Designing a nanobody against a cyanobacterial rhodanese-like domain

The starting design is a nanobody modelled against a rhodanese-like domain-containing protein from Cyanophyceae. Every structure and binding verdict here comes from computation, not experiment.

Target sequence: MSGINEGIEAAKQPARQATPAPAKFDTVSSASDLKSRLDWGEPALTIIDVRDRDAFNEERIMGAVSMPSEELVDRAPETLEPNRDIYVYGDSDELTSQAAMQLSDAGFKKVSALRGGLPAWKAIGGTTEGRVR

Starting nanobody: QVQLQESGGGLVQAGGSLRLSCAASGSISSLNPMGWYRQAPGKEREFVAAINSNDFIIYADSVKGRFTISRDNAKNTVYLQMNSLKPEDTAVYYCAVLDRRLGRFAYWGQGTQVTVSS

Co-folded model of the target and the binder:
């Protein structure tokens, strides 16, 4: 993949020709990847929080849906659109990866594990919801 | 009863390659996701890569671009091709199978040692 950010050739030539490569929807995404898509106004992305409900109620990524890991396989087919891009996050990258694997195993084709979860989201200024601000 | 047998470990110089295999047997479905974890001395076990029967693949950041996971569903076997090995890749590598009811990797092999010398 060619990057869109070719370095500026010289300090006095700030304009550069950059044609963005289309971003792939990878099985792992950064908080920046998600935030960029949301800031650009991309329609209807699904964000799934697989932490327990107490953690979700306290603070979560804005727009996230609560689906704790043990409920995920049963509830996702009844709740989620199968063709939307689904981002999932939990308390750790291991748990997040396992949840992404469960969703894919259940037939969802567009699933991405969100690296770093809520802490990484907050670190880049992502908007959260919850009881405490 | 699920049994997992890893093979392919060994000693290799930095920059070299190894290919790990893990054959699963017993009462598991060929559809269960499989993966690799590793544990270096004095460190906690860490996730390396996983693959399901539909070729959904996740890599840890530390190995992405260097390691390739694949599987043969008919043989219930998962492979890990490890290229551009570094001394920090030295660890015992464990094969694992995801338990669908628990939603986590719960069946583990005995592990195979990978040692990368500088």
């Amino acid at each position: 993949m060619s990057g869109i950010n070719e370095g500026i050739e010289a300090a006095k030539q700030p304009a550069r020709q950059a044609t963005p490569a289309p971003a792939k929807f990878d099985t792992v995404s950064s908080a920046s990847d998600l935030k960029s898509r949301l800031d650009w106004g991309e329609p209807a992305l699904t964000i799934i929080d697989v932490r327990d409900r107490d953690a979700f109620n306290e603070e979560r990524i804005m727009g996230a849906v609560s689906m704790p890991s043990e409920e995920l396989v049963d509830r996702a087919p009844e709740t989620l659109e199968p063709n939307r891009d689904i981002y999932v996050y939990g308390d750790s990258d291991e748990l997040t990866s396992q949840a992404a694997m469960q969703l894919s195993d259940a037939g969802f084709k567009k699933v991405s594990a969100l690296r770093g979860g809520l802490p990484a989201w907050k670190a880049i200024g992502g908007t959260t919801e919850g009881r405490v601000r | 009863q699920v049994q997992l047998q890893e093979s392919g470990g060994g000693l290799v110089q930095a920059g070299g390659s190894l290919r790990l295999s893990c054959a699963a047997s017993g009462s598991i479905s060929s559809l269960n996701p499989m993966g690799w974890y590793r544990q270096a001395p004095g460190k906690e076990r860490e996730f390396v890569a996983a693959i399901n029967s539909n070729d959904f693949i996740i890599y840890a950041d530390s190995v992405k671009g260097r390691f390739t996971i694949s599987r043969d569903n008919a043989k219930n076997t998962v492979y890990l091709q490890m290229n551009s090995l570094k001394p920090e890749d030295t660890a015992v590598y464990y094969c694992a199978v995801l338990d669908r009811r628990l939603g986590r990797f719960a069946y583990w092999g005995q592990g195979t040692q990978v040692t990368v010398s500088s």

Residues are numbered sequentially along each chain, not by an antibody scheme. The nanobody sits against a target helix running through Glu94, Ser97, Gln98, Met101, Ser104 and Asp105. From its CDR2, Phe56 and Ile58 reach between that helix and the target's Thr27 and Val28. In CDR3, Arg100 forms a salt bridge with target Asp105, and Phe105 lies against target Gln98. The framework contributes too, with Tyr37 hydrogen bonding to target Glu94 and Asp61 pairing with target Arg115.

Each variant is made from the parent, the leading design at that point. Changes always name binder residues.

1. Leu98Phe/Arg104Tyr puts two aromatic rings into CDR3. The old leucine grazes target Gln98 and Met101, and the arginine grazes Gln98. This variant is predicted to bind far more loosely. It has no reliable pose, so contacts cannot explain the loss or assign it to either change. The starting design remains the parent.

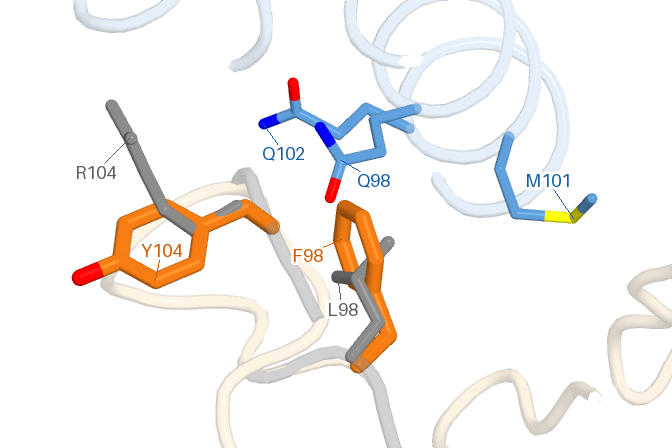
Leu98Phe/Arg104Tyr overlaid on the parent's pose near target Gln98, Met101 and Gln102, with old side chains gray, new ones orange and target residues blue. Dashes in these pictures mark polar contacts in a single prediction; the text follows the consensus of the predictions, so the two can differ.

2. Tyr59Phe/Gly103Pro alters a CDR2 residue that brushes target Val28 and a CDR3 glycine that brushes Gln98 and Gln102. With these installed, the nanobody is expected to be a much inferior binder. Phe59 makes no lasting contact, while Pro103 meets target Ser69 and Glu70. Proline restricts the backbone and may reshape CDR3, though the lost tyrosine hydroxyl could also matter. Neither change is kept.

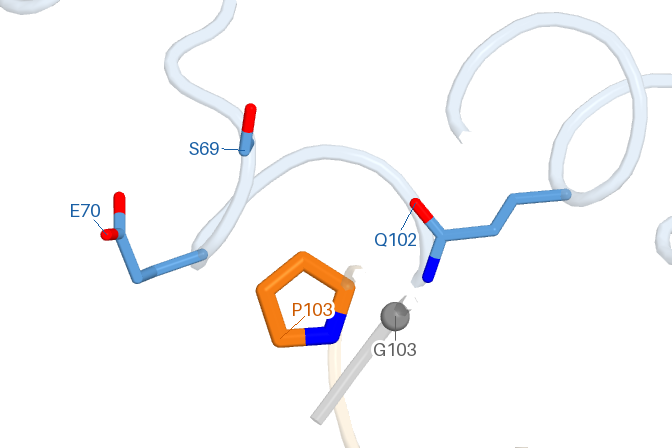
Gly103Pro with target Ser69, Glu70 and Gln102.

3. Asn52Gly removes a CDR2 side chain that rests on target Met101 and hydrogen bonds to Ser104. The change leaves predicted binding about the same. Gly52 hardly reaches Met101, and the binder's Tyr37 loses its bond to Glu94, but its Ser53 gains one to Asp105 and its Phe47 settles on Ser97. These gains may offset the losses. The parent stays.

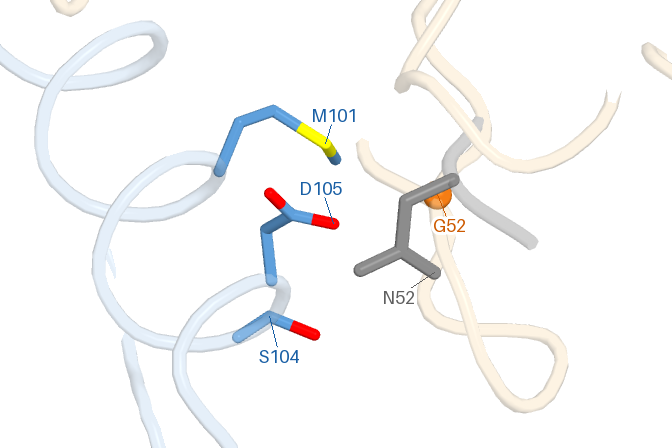
Asn52Gly with target Met101, Ser104 and Asp105.

4. Asn52Val/Ile58Tyr replaces the same asparagine along with an isoleucine that contacts target Val28, Ser97 and Met101. With the pair introduced, predicted affinity rises. Val52 lies against Met101, Ser104 and Asp105. Tyr58 keeps the isoleucine's partners, adds Thr27, Ala100 and Ala113, and hydrogen bonds to the Thr27 backbone, while the binder's Ile57 loses its own bond to that residue. Broader packing plausibly helps, but neither change can take the credit alone. This variant becomes the parent.

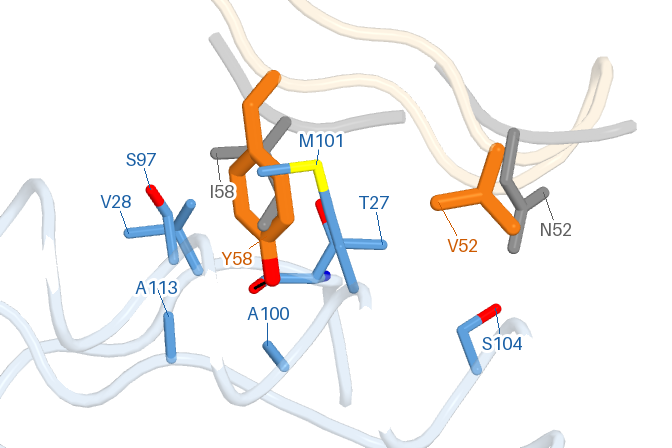
Asn52Val/Ile58Tyr with target Thr27, Val28, Ser97, Ala100, Met101, Ser104 and Ala113.

5. Phe56Tyr adds a hydroxyl to the CDR2 ring that nestles among target Thr27, Ala100, Met101, Ser104 and Val111. The variant likely ranks far below the parent as a binder, and no dependable pose emerges. One inference is that this largely nonpolar site offers the hydroxyl neither room nor a partner to repay its loss of water. Phe56 is retained.

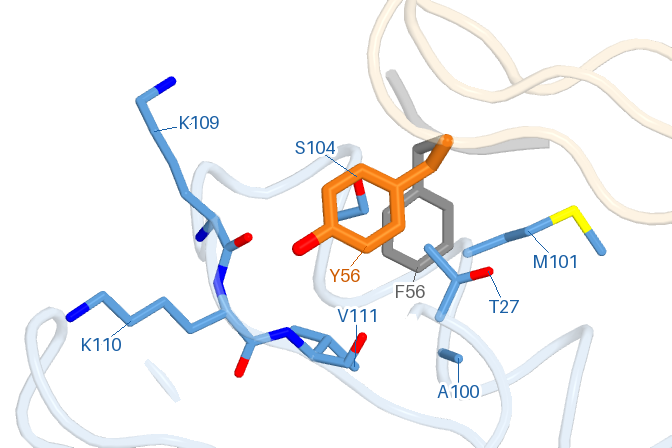
Phe56Tyr overlaid on the parent's pose near target Thr27, Ala100, Met101, Ser104 and Val111.

6. Phe56Tyr/Leu98Phe combines that change with replacement of the CDR3 leucine, which in this parent rests on target Gln98 and Met101. Predicted binding suffers greatly, again without a settled pose. Tyr56 alone produces such a loss, so we learn only that Phe98 does not rescue it. The parent is unchanged.

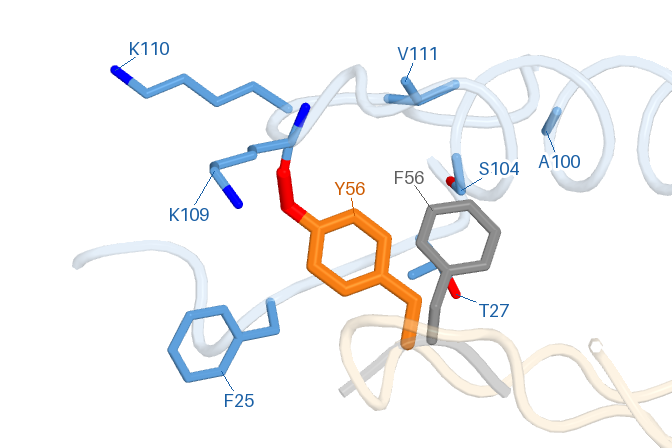
Phe56Tyr with target Phe25, Thr27, Ala100, Ser104 and Val111.

7. Leu31Gly/Leu98Phe removes a CDR1 side chain that skims target Asp105, and enlarges the leucine on Gln98 and Met101. The variant is predicted to bind much more loosely, and its placement is uncertain. Phe98 recurs in these poorly placed variants and may be too bulky, but Gly31 could also loosen CDR1. Both changes are dropped.

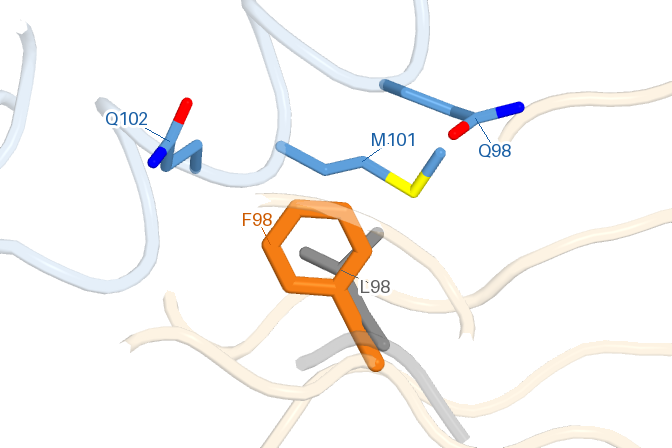
Leu98Phe overlaid on the parent's pose near target Gln98, Met101 and Gln102.

8. Ala50His/Val52Gly enlarges an alanine that touches target Met101 and removes the valine lying on Met101, Ser104 and Asp105. With these installed, the nanobody is expected to be a superior binder. His50 hydrogen bonds to Ser97 and presses against Ser97, Gln98 and Met101, while Gly52 only skims Met101. The pose shifts, bringing the binder's Phe47 onto Asp93 and Glu94 and its Pro33 onto Met101, and drawing Phe56 off Ser104 and Val111. Histidine offers a flat ring with polar atoms, which suits this partly polar helix face, and glycine may leave room for the shift. The pair is carried forward together as the new parent.

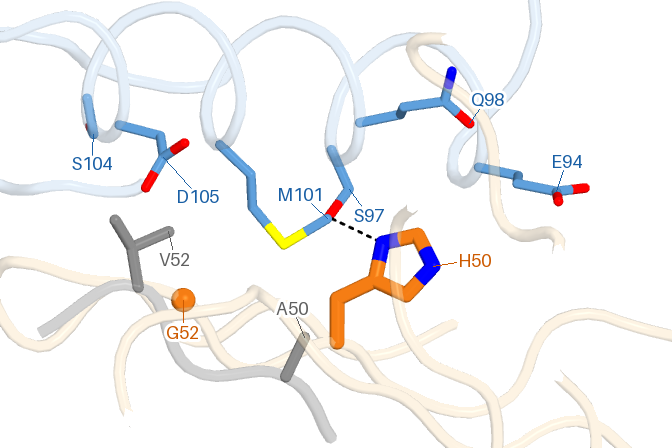
Ala50His/Val52Gly with target Glu94, Ser97, Gln98, Met101, Ser104 and Asp105.

9. Phe56Val shrinks the ring that now contacts target Thr27, Ser97, Ala100, Met101 and Ala113. The change greatly weakens predicted binding. Val56 only brushes Thr27 and Ser104, and the binder's Tyr58 moves toward Ala100 and Met101, giving up Asp93 and Arg115. Valine is probably too short to fill the site. Taken with Tyr56, this suggests a need for both size and a nonpolar tip, and Phe56 stays.

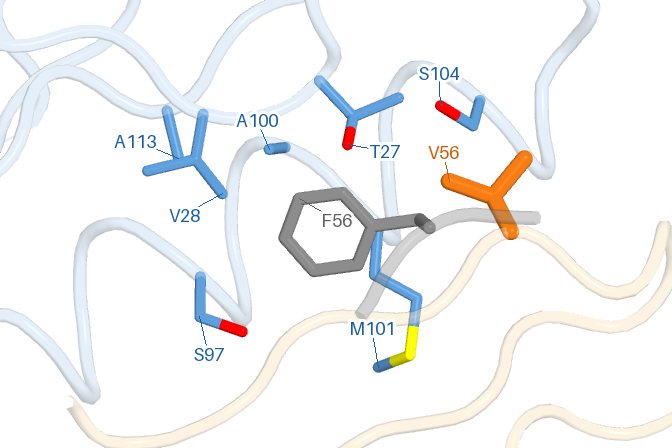
Phe56Val with target Thr27, Ser97, Ala100, Met101, Ser104 and Ala113.

10. Tyr58Met replaces a ring that, in the shifted pose, touches target Val28, Asp93, Ser97, Ala113 and Arg115 and hydrogen bonds to Asp93. Predicted affinity holds about steady. Met58 keeps all those neighbours except Ala113 but lacks the hydrogen bond, and the binder's Phe56 picks up Val28. A flexible nonpolar chain apparently does as well here, so the hydroxyl seems to add little. The parent keeps Tyr58.

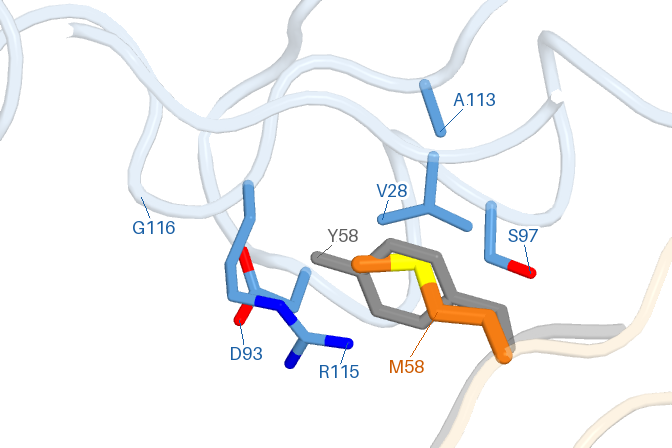
Tyr58Met with target Val28, Asp93, Ser97, Ala113 and Arg115.

11. Gly52Leu adds a side chain where the glycine only grazes target Met101. The variant likely ranks below the parent as a binder. Leu52 reaches Ser104, as does the binder's Phe56, but Phe56 leaves Ser97 and Ala113, and Tyr58 leaves Arg115. Asparagine and valine are tolerated here alongside Ala50, so the trouble may be specific to leucine or to the fit with His50. Gly52 is retained.

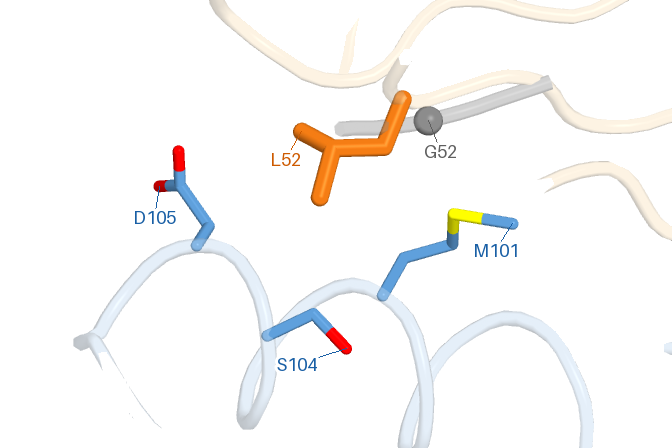
Gly52Leu with target Met101, Ser104 and Asp105.

12. Tyr58Ile restores the starting residue in place of the tyrosine that spans target Val28, Ser97, Ala113 and Arg115 and bonds to Asp93. Predicted binding improves. Ile58 sits on Val28, Ser97 and Met101. The binder's Phe56 returns from Ser97 and Ala113 to Ser104 and Val111, and its Phe47 trades Asp93 for Ser97. The compact, branched side chain seems to let its neighbours seat better, although it touches less of the target itself. Tyrosine belonged to an earlier gain, so the preference may depend on positions 50 and 52. This variant becomes the parent.

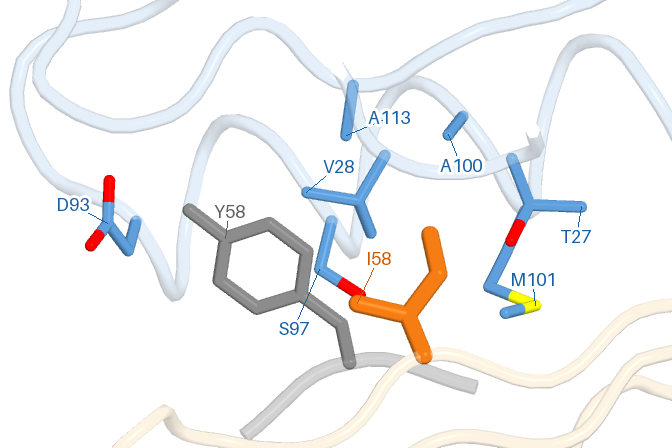
Tyr58Ile with target Thr27, Val28, Asp93, Ser97, Ala100, Met101 and Ala113.

13. Ile57His/Ile58Met replaces two isoleucines, the first making a backbone hydrogen bond to target Thr27 and the second resting on Val28, Ser97 and Met101. The variant is predicted to bind more loosely. His57 merely brushes Val28, with the backbone bond gone. Met58 leaves Met101 for Asp93 and Arg115, and the binder's Phe56 again slips off Ser104 and Val111. Since methionine only matched tyrosine, which isoleucine then beat, Met58 could account for the loss, though His57 may contribute. Neither is kept.

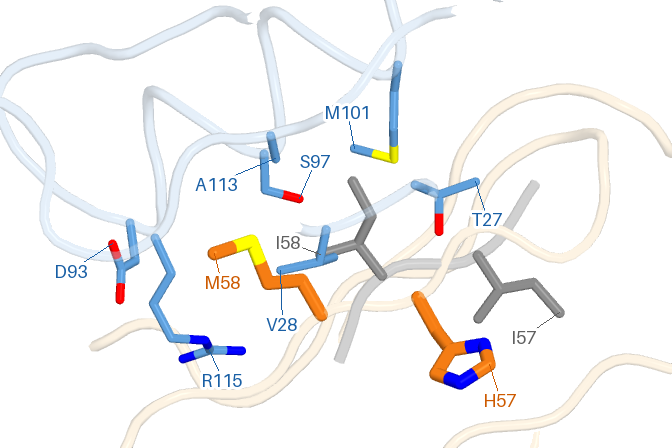
Ile57His/Ile58Met with target Thr27, Val28, Asp93, Ser97, Met101 and Arg115.

14. Leu102Lys/Phe105His alters two CDR3 residues. The leucine has no persistent target contact, while the phenylalanine lies on target Gln98 and bonds to it through the backbone. With these installed, the nanobody is expected to be a far inferior binder. Lys102 grazes Gln98 and Gln102. His105 keeps the backbone bond but not the packing, and the binder's Pro33 and Arg100 no longer press on Asp105. The smaller, more polar ring may support the loop less well, but the lysine's effect cannot be separated out. The parent stands.

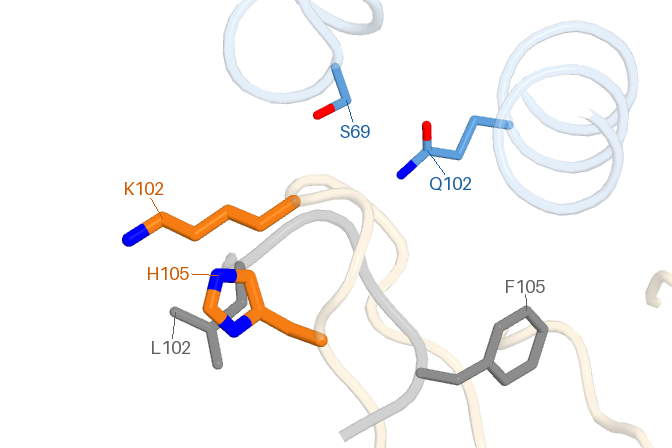
Leu102Lys/Phe105His near target Ser69 and Gln102, with the parent overlaid on the variant's pose.

15. Leu98Phe/Leu102Arg replaces a leucine that now rests on target Gln102 and another that makes no regular contact. The pair weakens predicted binding. Phe98 still meets Gln102, Arg102 finds no steady partner, and the binder's His50 loses its packing on Ser97. These modest differences do not clearly explain the decline, and both changes are dropped.

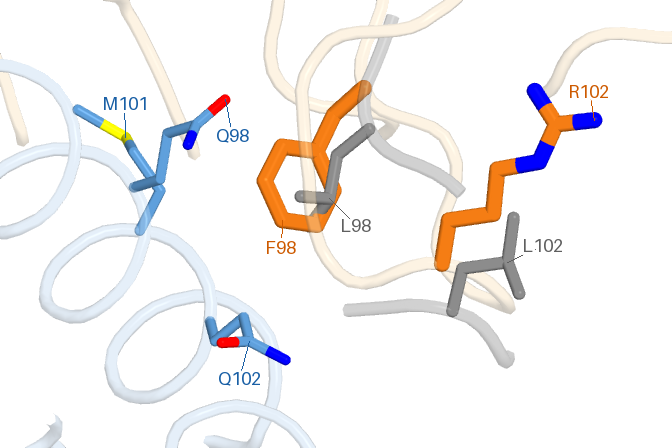
Leu98Phe/Leu102Arg with target Gln98, Met101 and Gln102.

The best design overall is variant 12, which differs from the start only by Ala50His/Asn52Gly. It has a confidently modelled interface and is predicted to bind far better than the starting nanobody. Because Asn52Gly alone makes little difference, the gain points to His50, at least in the company of Gly52.

Final nanobody: QVQLQESGGGLVQAGGSLRLSCAASGSISSLNPMGWYRQAPGKEREFVAHIGSNDFIIYADSVKGRFTISRDNAKNTVYLQMNSLKPEDTAVYYCAVLDRRLGRFAYWGQGTQVTVSS

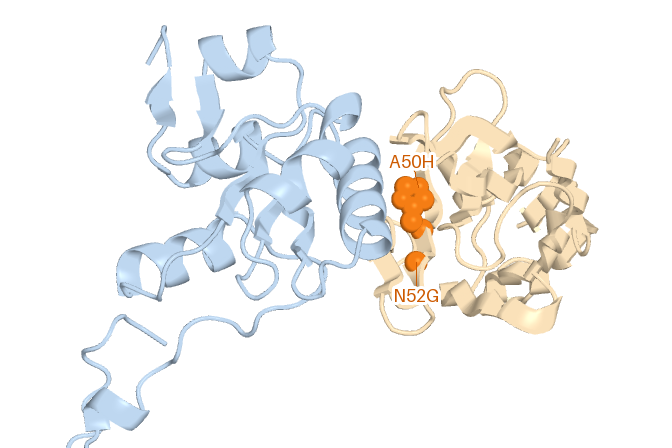
The final complex, with the target pale blue, the binder pale orange and the side chains that differ from the start as orange spheres.

What does this target want from a binder? The predictions favor close packing around its Met101 and Ser97, led by CDR2. Binder position 56 calls for a large nonpolar ring, phenylalanine, among target Thr27, Ala100, Met101, Ser104 and Val111. Position 50 favors histidine, which both packs on the helix and bonds to Ser97, paired with glycine at 52. In that setting, position 58 prefers compact isoleucine against Val28 to tyrosine or methionine.

Around this core, the favored design keeps Ile57's backbone bond to target Thr27, Pro33 on Met101 and Asp105, Tyr37 and Phe47 on Glu94, and Phe105 on Gln98. Its salt bridges join Arg100 to target Asp105 and Asp61 to target Arg115, although Asp61 also lies near the like-charged Asp93.

The predictions argue against tyrosine or valine at 56, and against leucine at 52 alongside His50. They also counsel caution in CDR3, where every variant with Phe98, Pro103, Tyr104, His105 or a positive charge at 102 fares worse, though none of those changes is tested alone.